Interface mutations in a minibinder against a COQ10 START domain-containing protein

The target is a coenzyme Q-binding protein COQ10 START domain-containing protein from the Terrabacteria group.

Target sequence: MAEIHKSATIDAPIEKVFDFVDDPANFPRYVPNVERVADVIRTEKRLGDSFRVIYKVLGVTFDEKFKVTAHQRPNRLDSSFEGGMKGTFTWSFAPEGNQTQIKVDIAYTLAGGPIGKAIDAMMLERTNEKTIEHTLQNIQKTLAGGAVSTG

Starting binder sequence: MDSDAVRGAIEEAFALLDAIRDGELTADEAAEKLGKIMLKGSRVLRDDPEGKRRFSRIVLAAFDRVQDDTTDPEELEGMYRRIRRQFERLRRQ

Here is the predicted structure of the unmutated complex.
Amino acid sequence: MAEIHKSATIDAPIEKVFDFVDDPANFPRYVPNVERVADVIRTEKRLGDSFRVIYKVLGVTFDEKFKVTAHQRPNRLDSSFEGGMKGTFTWSFAPEGNQTQIKVDIAYTLAGGPIGKAIDAMMLERTNEKTIEHTLQNIQKTLAGGAVSTG
Amino acid sequence: MDSDAVRGAIEEAFALLDAIRDGELTADEAAEKLGKIMLKGSRVLRDDPEGKRRFSRIVLAAFDRVQDDTTDPEELEGMYRRIRRQFERLRRQ
């Protein structure tokens, strides 16, 4: 079981940050190593939304099916995922003045089979930690100043 | 018994570190090659948990350097020498 816990302050209002993260079509814009998102299915109540994330690292392609398990706008977005890895991905958001504190908590295992044999688990863990670190930096770069920008 | 295979994996890691130092590989190319070295070394050392842990630490240190594009050249050279010393120690066992 590998775990990732990262946090950052985003210079944008909480609803804007949540809505950016909540749209899986945005993933390739800010998550390194995500090649595309496919098969997006939206439910009326948002629980059970699903999508596939195509994620390529260390020469290995992961195809991870995400399913939304909790959706509490603007504070919380939980998903489970399964594919080459299996785990949970939690986004937490809190206001901090005119800014947003964002927290990412991920727990996963590398699934057995051909994908798991083609990649070293410690290298994958290290890569995934850097991916999330860069993800938070990219959210800040994309959204910062948008709250105060007039055009 | 598998000392030639361990030595081969270590020599491959040395060559990769030299190529990174000399600017012959991109960060992505180096990261992929280090991942393959890790898999090969882990297989060779499967019956030596302590040796596997030492080898993995060395490869992960190299991987962290490859992912860090802001490192001062002198710090990078010092890191290279430290990693090489650890590989030489592992090679002699």
């Amino acid at each position: 079981m590998a775990e990732i816990h990262k946090s950052a302050t985003i210079d944008a209002p909480i609803e804007k940050v949540f809505d950016f993260v909540d749209d899986p079509a945005n993933f390739p814009r800010y998550v390194p190593n995500v090649e595309r998102v496919a098969d997006v299915i939206r439910t009326e109540k948002r629980l059970g939304d699903s999508f596939r994330v195509i994620y390529k690292v260390l020469g290995v392609t992961f195809d991870e099916k995400f399913k939304v398990t909790a959706h509490q706008r603007p504070n919380r977005l939980d998903s489970s995922f399964e594919g080459g890895m299996k785990g949970t991905f939690t986004w937490s958001f809190a206001p901090e003045g005119n800014q947003t504190q964002i927290k990412v908590d991920i727990a996963y295992t590398l699934a057995g089979g051909p994908i798991g044999k083609a990649i070293d688990a410690m290298m994958l863990e290290r890569t995934n930690e850097k991916t999330i670190e860069h993800t938070l930096q990219n959210i800040q770069k994309t959204l910062a100043g948008g709250a105060v920008s007039t055009g | 018994m598998d000392s030639d295979a361990v030595r081969g994996a270590i020599e491959e890691a040395f060559a990769l570190l030299d190529a990174i130092r000399d600017g012959e590989l991109t960060a992505d190319e180096a990261a992929e090659k280090l991942g393959k070295i890790m898999l090969k070394g882990s297989r060779v050392l499967r019956d030596d948990p302590e040796g596997k842990r030492r080898f993995s630490r060395i490869v992960l240190a190299a991987f962290d350097r490859v992912q860090d594009d802001t490192t001062d050249p002198e710090e990078l050279e010092g890191m290279y020498r430290r990693i090489r010393r650890q590989f030489e120690r592992l090679r002699r066992q």

All structures and binding effects described here come from computed models of the complex, and none is measured.

1. The first design combines Glu32His in binder helix 2 with Gln67Tyr in helix 3. Glu32 rests against target Leu58 and Gly59, while Gln67 grazes target Lys130. The pair is predicted to destabilize the complex, so the starting sequence remains the parent. No reliable binding pose emerges to show which mutation is responsible.

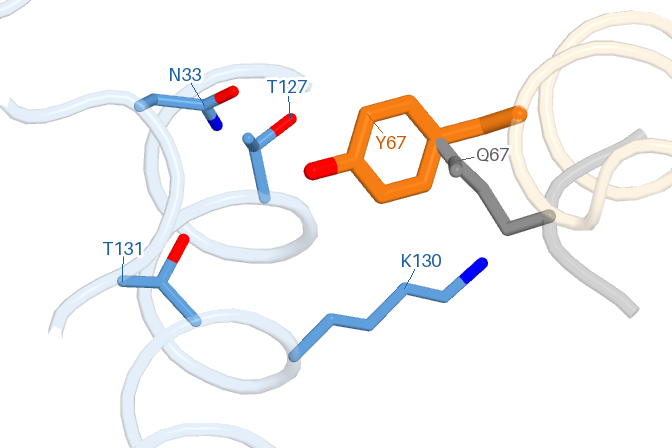
Gln67Tyr, with the old side chain in gray, the new one in orange, and target Asn33, Thr127, Lys130 and Thr131 in blue. The close-ups each come from a single predicted structure, whose polar contacts are dashed; the description keeps to bonds found in a majority of the models.

2. Phe63Leu and Gln67Leu alter helix 3, where Phe63 contacts target Leu58, Met123 and Arg126, and Gln67 just reaches target Lys130. This design is predicted to stabilize the complex and becomes the parent. Leu63 keeps target Met123 and Arg126, Leu67 lies against target Lys130, and binder Val59 now meets target Met123. Leucines may fit well among methionine and the aliphatic stems of basic residues, though neither mutation is tested alone.

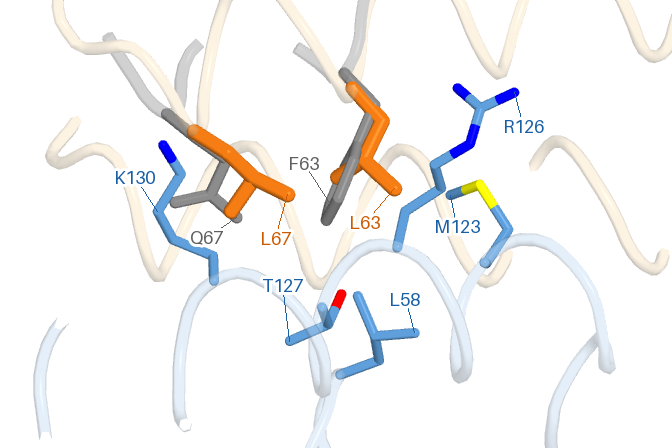
Phe63Leu and Gln67Leu with target Leu58, Met123, Arg126, Thr127 and Lys130.

3. Leu39Tyr changes a helix 2 residue nestled against target Ala118, Ile119 and Asp120, and Asp68Phe replaces a loop residue salt-bridged to target Lys130. Strong destabilization is predicted, and both are discarded. The binder cannot be placed with confidence, so crowding at position 39 is only one possible cause.

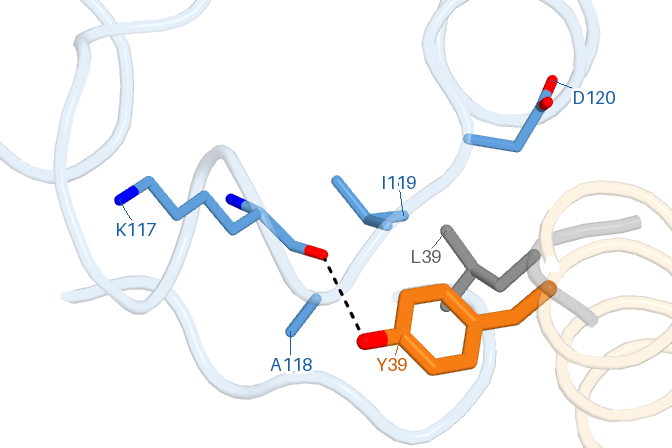
Leu39Tyr with target Lys117, Ala118, Ile119 and Asp120.

4. Ala31Gln in helix 2 accompanies Leu60Lys in helix 3. Ala31 brushes target Leu58 and Met123, while Leu60 covers target Met122, Met123 and Arg126. Predicted stability is essentially unchanged, and the parent stays. Gln31 contacts target Leu58, whereas Lys60 retains only target Met122, so a small gain may offset a small loss.

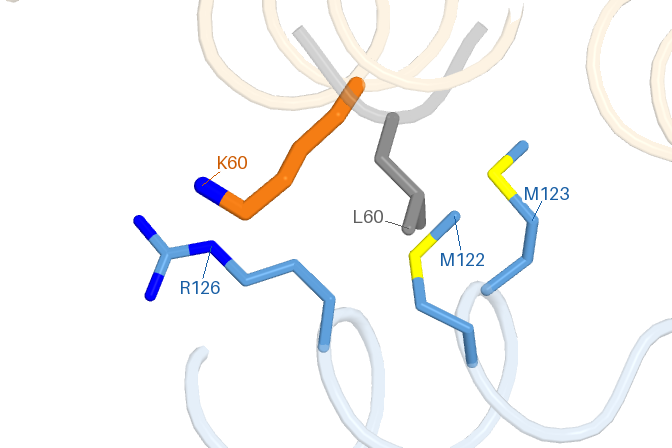
Leu60Lys beside target Met122, Met123 and Arg126.

5. Asp64Trp replaces a helix 3 aspartate that leans on target Arg126 and forms a salt bridge with it. The mutation is predicted to destabilize the complex severely and is dropped. The resulting pose is uncertain, but a bulky indole is probably a poor substitute for a compact polar partner of arginine.

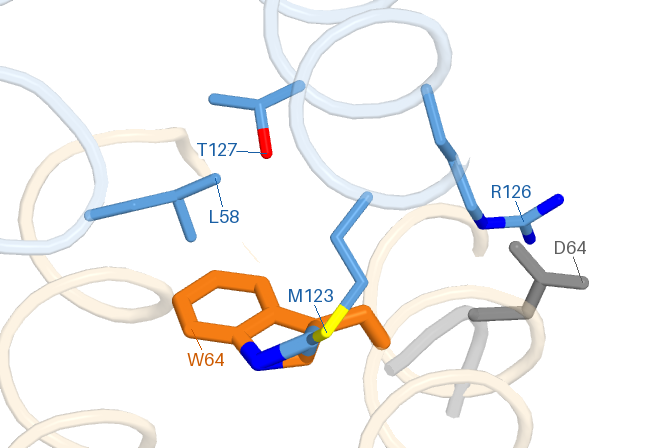
Asp64Trp with target Leu58, Met123, Arg126 and Thr127.

6. Asp64Gln exchanges the same partner of target Arg126 for a longer, neutral amide. Again a large destabilization is predicted, and Asp64 stays. Although there is no dependable pose to inspect, polarity alone appears insufficient at this position.

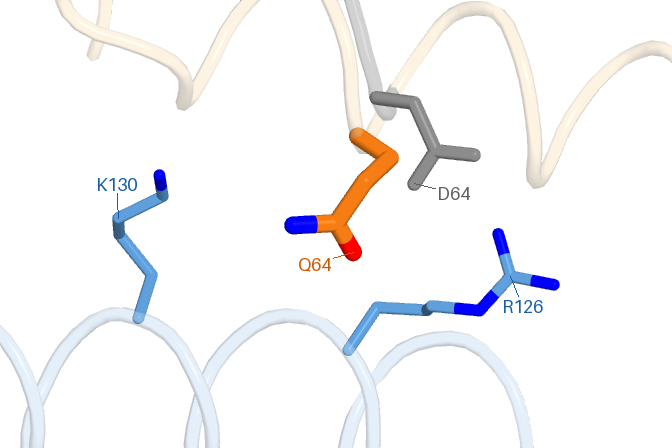
Asp64Gln laid onto the parent's pose, with target Arg126 and Lys130.

7. Glu32Leu and Asp64Tyr remove the acid lying against target Leu58 and Gly59 and the acid paired with target Arg126, respectively. Together they are predicted to destabilize the complex greatly, and neither is kept. The binder's placement is unresolved. The result echoes that of tryptophan at position 64, although Glu32Leu may contribute.

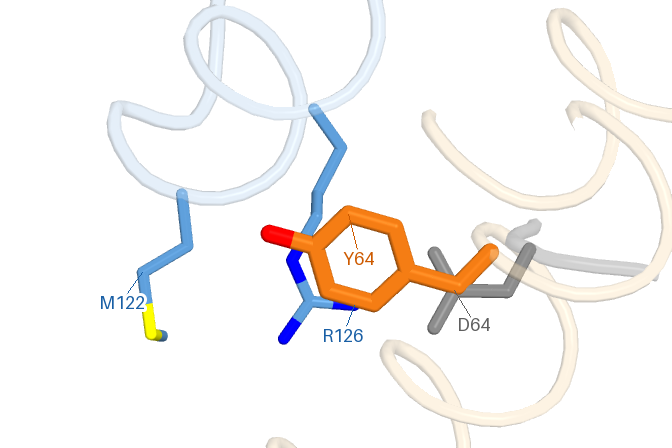
Asp64Tyr superimposed on the parent's pose, with target Met122 and Arg126.

8. Ser42Lys lengthens a helix 2 side chain that scarcely reaches target Asp120. The mutation is predicted to stabilize the complex and is carried forward. Lys42 lies along that aspartate and forms a salt bridge with it, suggesting that it supplies the reach and complementary charge that serine lacks.

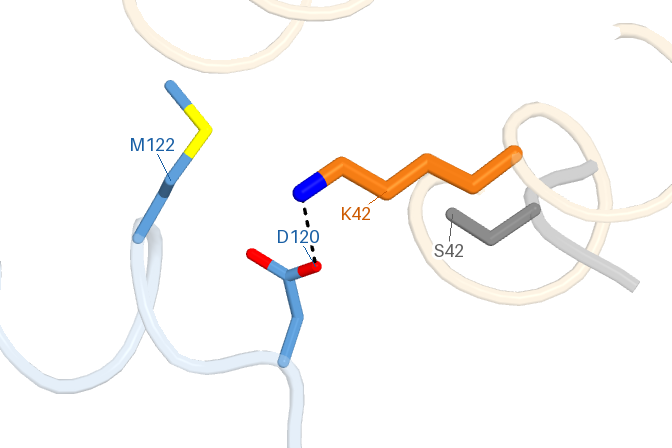
Ser42Lys near target Asp120 and Met122.

9. Met38Arg and Leu67Ala are made together. Met38, in helix 2, contacts target Asp120 and Met123, and Leu67 contacts target Thr127 and Lys130. The prediction is a much less stable complex, so the parent is retained. No trustworthy pose results. Burying a charge at position 38 or losing nonpolar surface at 67 could each be costly.

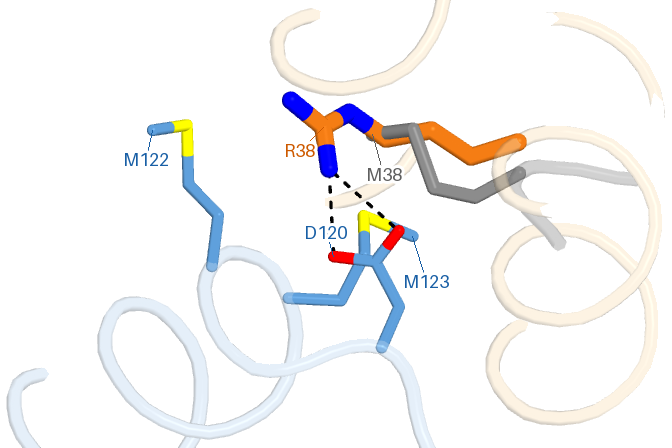
Met38Arg with target Asp120, Met122 and Met123.

10. Asp64Thr puts a small hydroxyl-bearing residue in place of the aspartate bridged to target Arg126. It is predicted neither to stabilize nor to destabilize the complex appreciably, and Asp64 remains. Thr64 hydrogen-bonds to the arginine, and binder Asp68 gains a salt bridge to target Lys130. Compared with tryptophan, glutamine and tyrosine, a short polar residue may preserve the required geometry, although this parent also has Lys42, which could cushion the change.

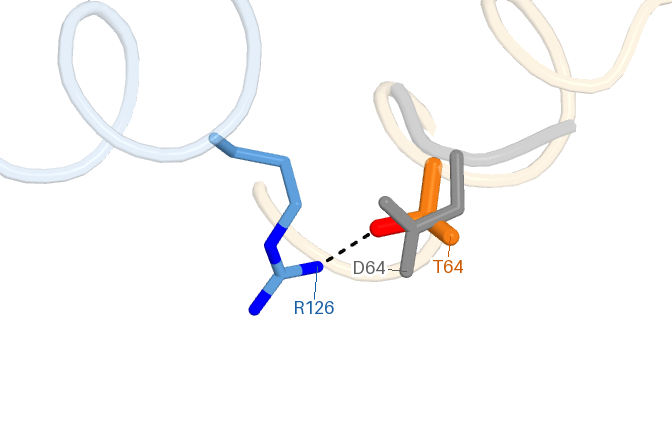
Asp64Thr beside target Arg126.

11. Leu60Phe and Leu63Phe enlarge two leucines that contact target Met123 and Arg126, with Leu60 also touching target Met122. Modelled stability hardly moves, and neither is adopted. The rings keep those partners, Phe63 adds target Leu58, and binder Leu67 reaches target Arg126. However, binder Lys42 and Val59 lose their packing against target Asp120 and Met123, respectively, so the added bulk seems merely to redistribute contact.

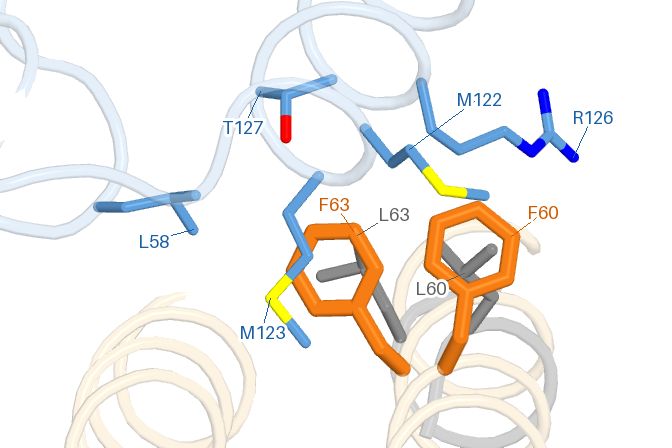
Leu60Phe and Leu63Phe with target Leu58, Met122, Met123, Arg126 and Thr127.

12. Leu63Val shortens a side chain seated against target Met123 and Arg126. It is predicted to destabilize the complex, so Leu63 stays. Valine still touches the methionine but loses the arginine, probably because it is too short to span both.

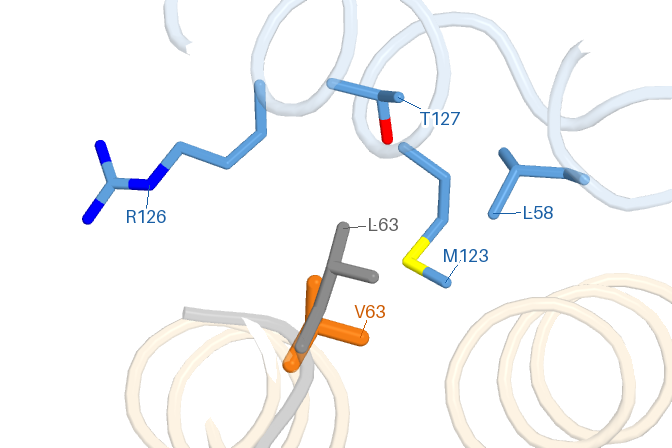
Leu63Val with target Leu58, Met123, Arg126 and Thr127.

13. Ala31Lys and Lys42Arg change, respectively, a glancing contact with target Leu58 and the salt bridge to target Asp120. The complex is predicted to be about as stable as before, leaving the parent in place. Lys31 settles against target Leu58, Arg42 keeps the bridge and touches target Met122, and binder Leu67 meets target Arg126. Either basic residue appears to serve at position 42.

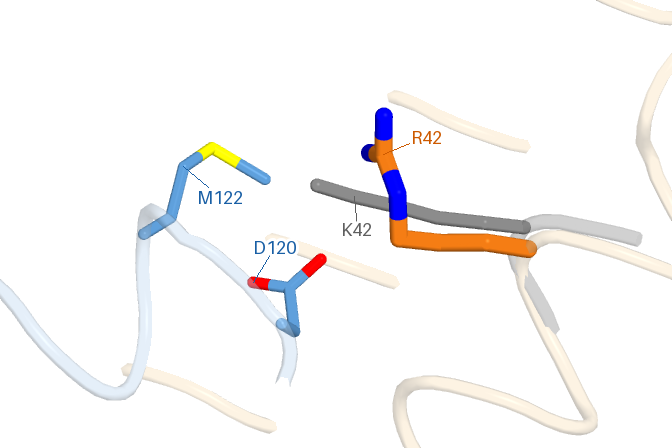
Lys42Arg near target Asp120 and Met122.

14. Ala31Ile and Leu39Phe add bulk to helix 2, where Ala31 skims target Leu58 and Leu39 contacts target Asp120. A large destabilization is predicted, and both are set aside. Ile31 meets target Leu58, Phe39 trades target Asp120 for Lys117 and Ala118, and binder Asp68 bridges to target Lys130. These contacts do not explain so large a loss, though design 3 also hints that position 39 tolerates rings poorly.

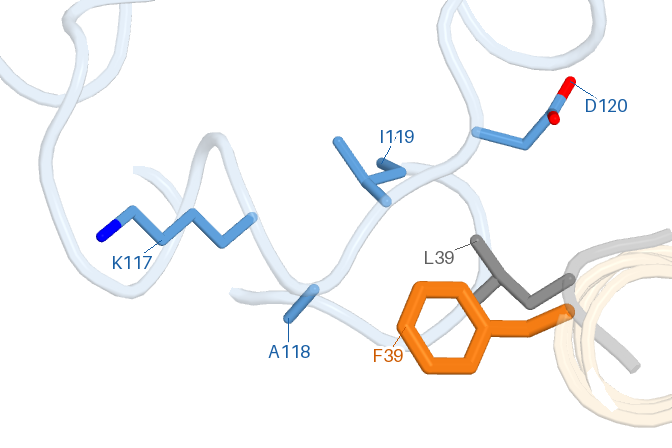
Leu39Phe with target Lys117, Ala118, Ile119 and Asp120.

15. Gly35Asn adds a side chain where helix 2 only lightly touches target Met123, and Asp68Ala trims a loop residue with no persistent target contact in the parent. The pair is predicted to stabilize the complex strongly, and both are carried forward. Asn35 fits against target Leu58 and Ile119 and hydrogen-bonds to the backbone of target Ala118 and Asp120. Ala68 makes no steady contact, binder Asp69 gains a hydrogen bond to target His134, and Leu67 loses target Thr127. An amide anchored to the target loop's backbone is a plausible explanation, but Asp68Ala may share the credit.

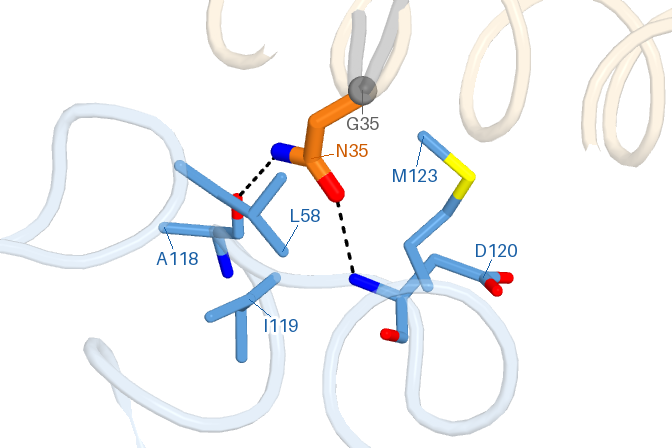
Gly35Asn among target Leu58, Ala118, Ile119, Asp120 and Met123.

16. Ser56Phe and Leu63Phe place rings on helix 3, where Ser56 touches target Met122 and Leu63 touches target Met123 and Arg126. This combination is predicted to destabilize the complex and is not retained. Both rings keep those partners, Phe63 adds target Leu58, and binder Met38 and Leu67 gain target Met122 and Arg126, respectively. Meanwhile binder Asn35, Lys42 and Val59 lose their respective packing against target Ile119, Asp120 and Met123. The rings may prop the binder away from its earlier fit.

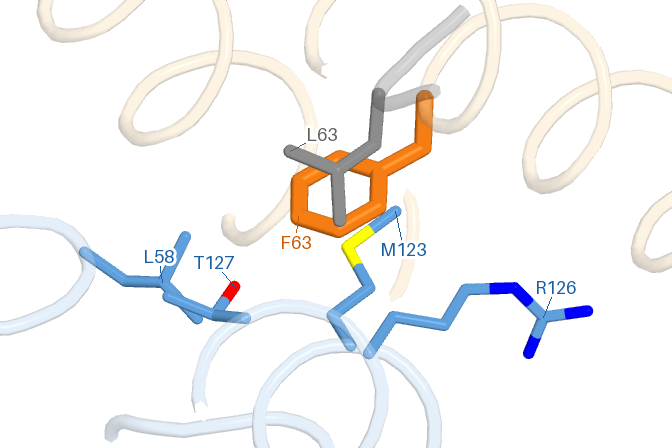
Leu63Phe with target Leu58, Met123, Arg126 and Thr127.

17. Glu32Gln neutralizes the side chain resting on target Leu58 and Gly59. No appreciable change in stability is predicted, and Glu32 stays. Glutamine makes the same contacts, which suggests that they depend more on shape than on charge.

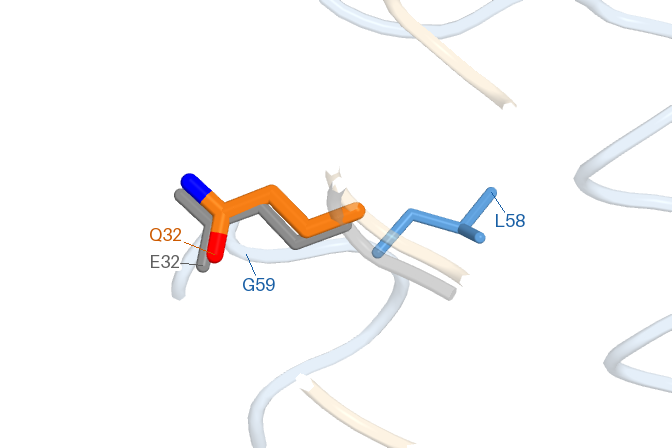
Glu32Gln beside target Leu58 and Gly59.

The best design overall is design 15, which carries Gly35Asn, Ser42Lys, Phe63Leu, Gln67Leu and Asp68Ala. Its interface is confidently modelled, and its complex is predicted to be far more stable than that of the starting binder.

Final binder sequence: MDSDAVRGAIEEAFALLDAIRDGELTADEAAEKLNKIMLKGKRVLRDDPEGKRRFSRIVLAALDRVLADTTDPEELEGMYRRIRRQFERLRRQ

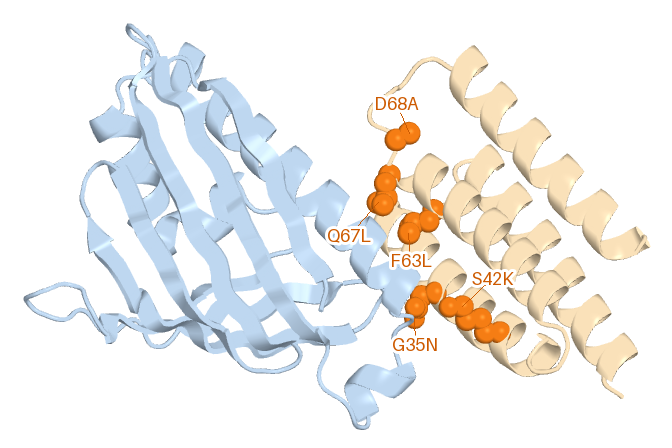
The whole final complex, with the target in pale blue, the binder in pale orange and side chains that differ from the start as orange spheres.

The predictions favor a binder that engages target Ala118 to Asp120 with helix 2 and target Met122 to Lys130 with helix 3. On helix 2, they favor asparagine at 35 for backbone hydrogen bonds (tested only alongside Ala68), a basic residue at 42 facing target Asp120, and nonpolar Met38 and Leu39. Glutamate and glutamine serve equally at 32. On helix 3, they favor leucines at 63 and 67 and a short polar partner for target Arg126 at 64, either aspartate or threonine. Position 60 appears more permissive.

The clearest mutations to avoid in the binder are tryptophan or glutamine at 64 and valine at 63. Aromatic residues at 39 or 56, tyrosine at 64, His32 with Tyr67, and Arg38 with Ala67 are also disfavored, although those predictions rest on paired mutations.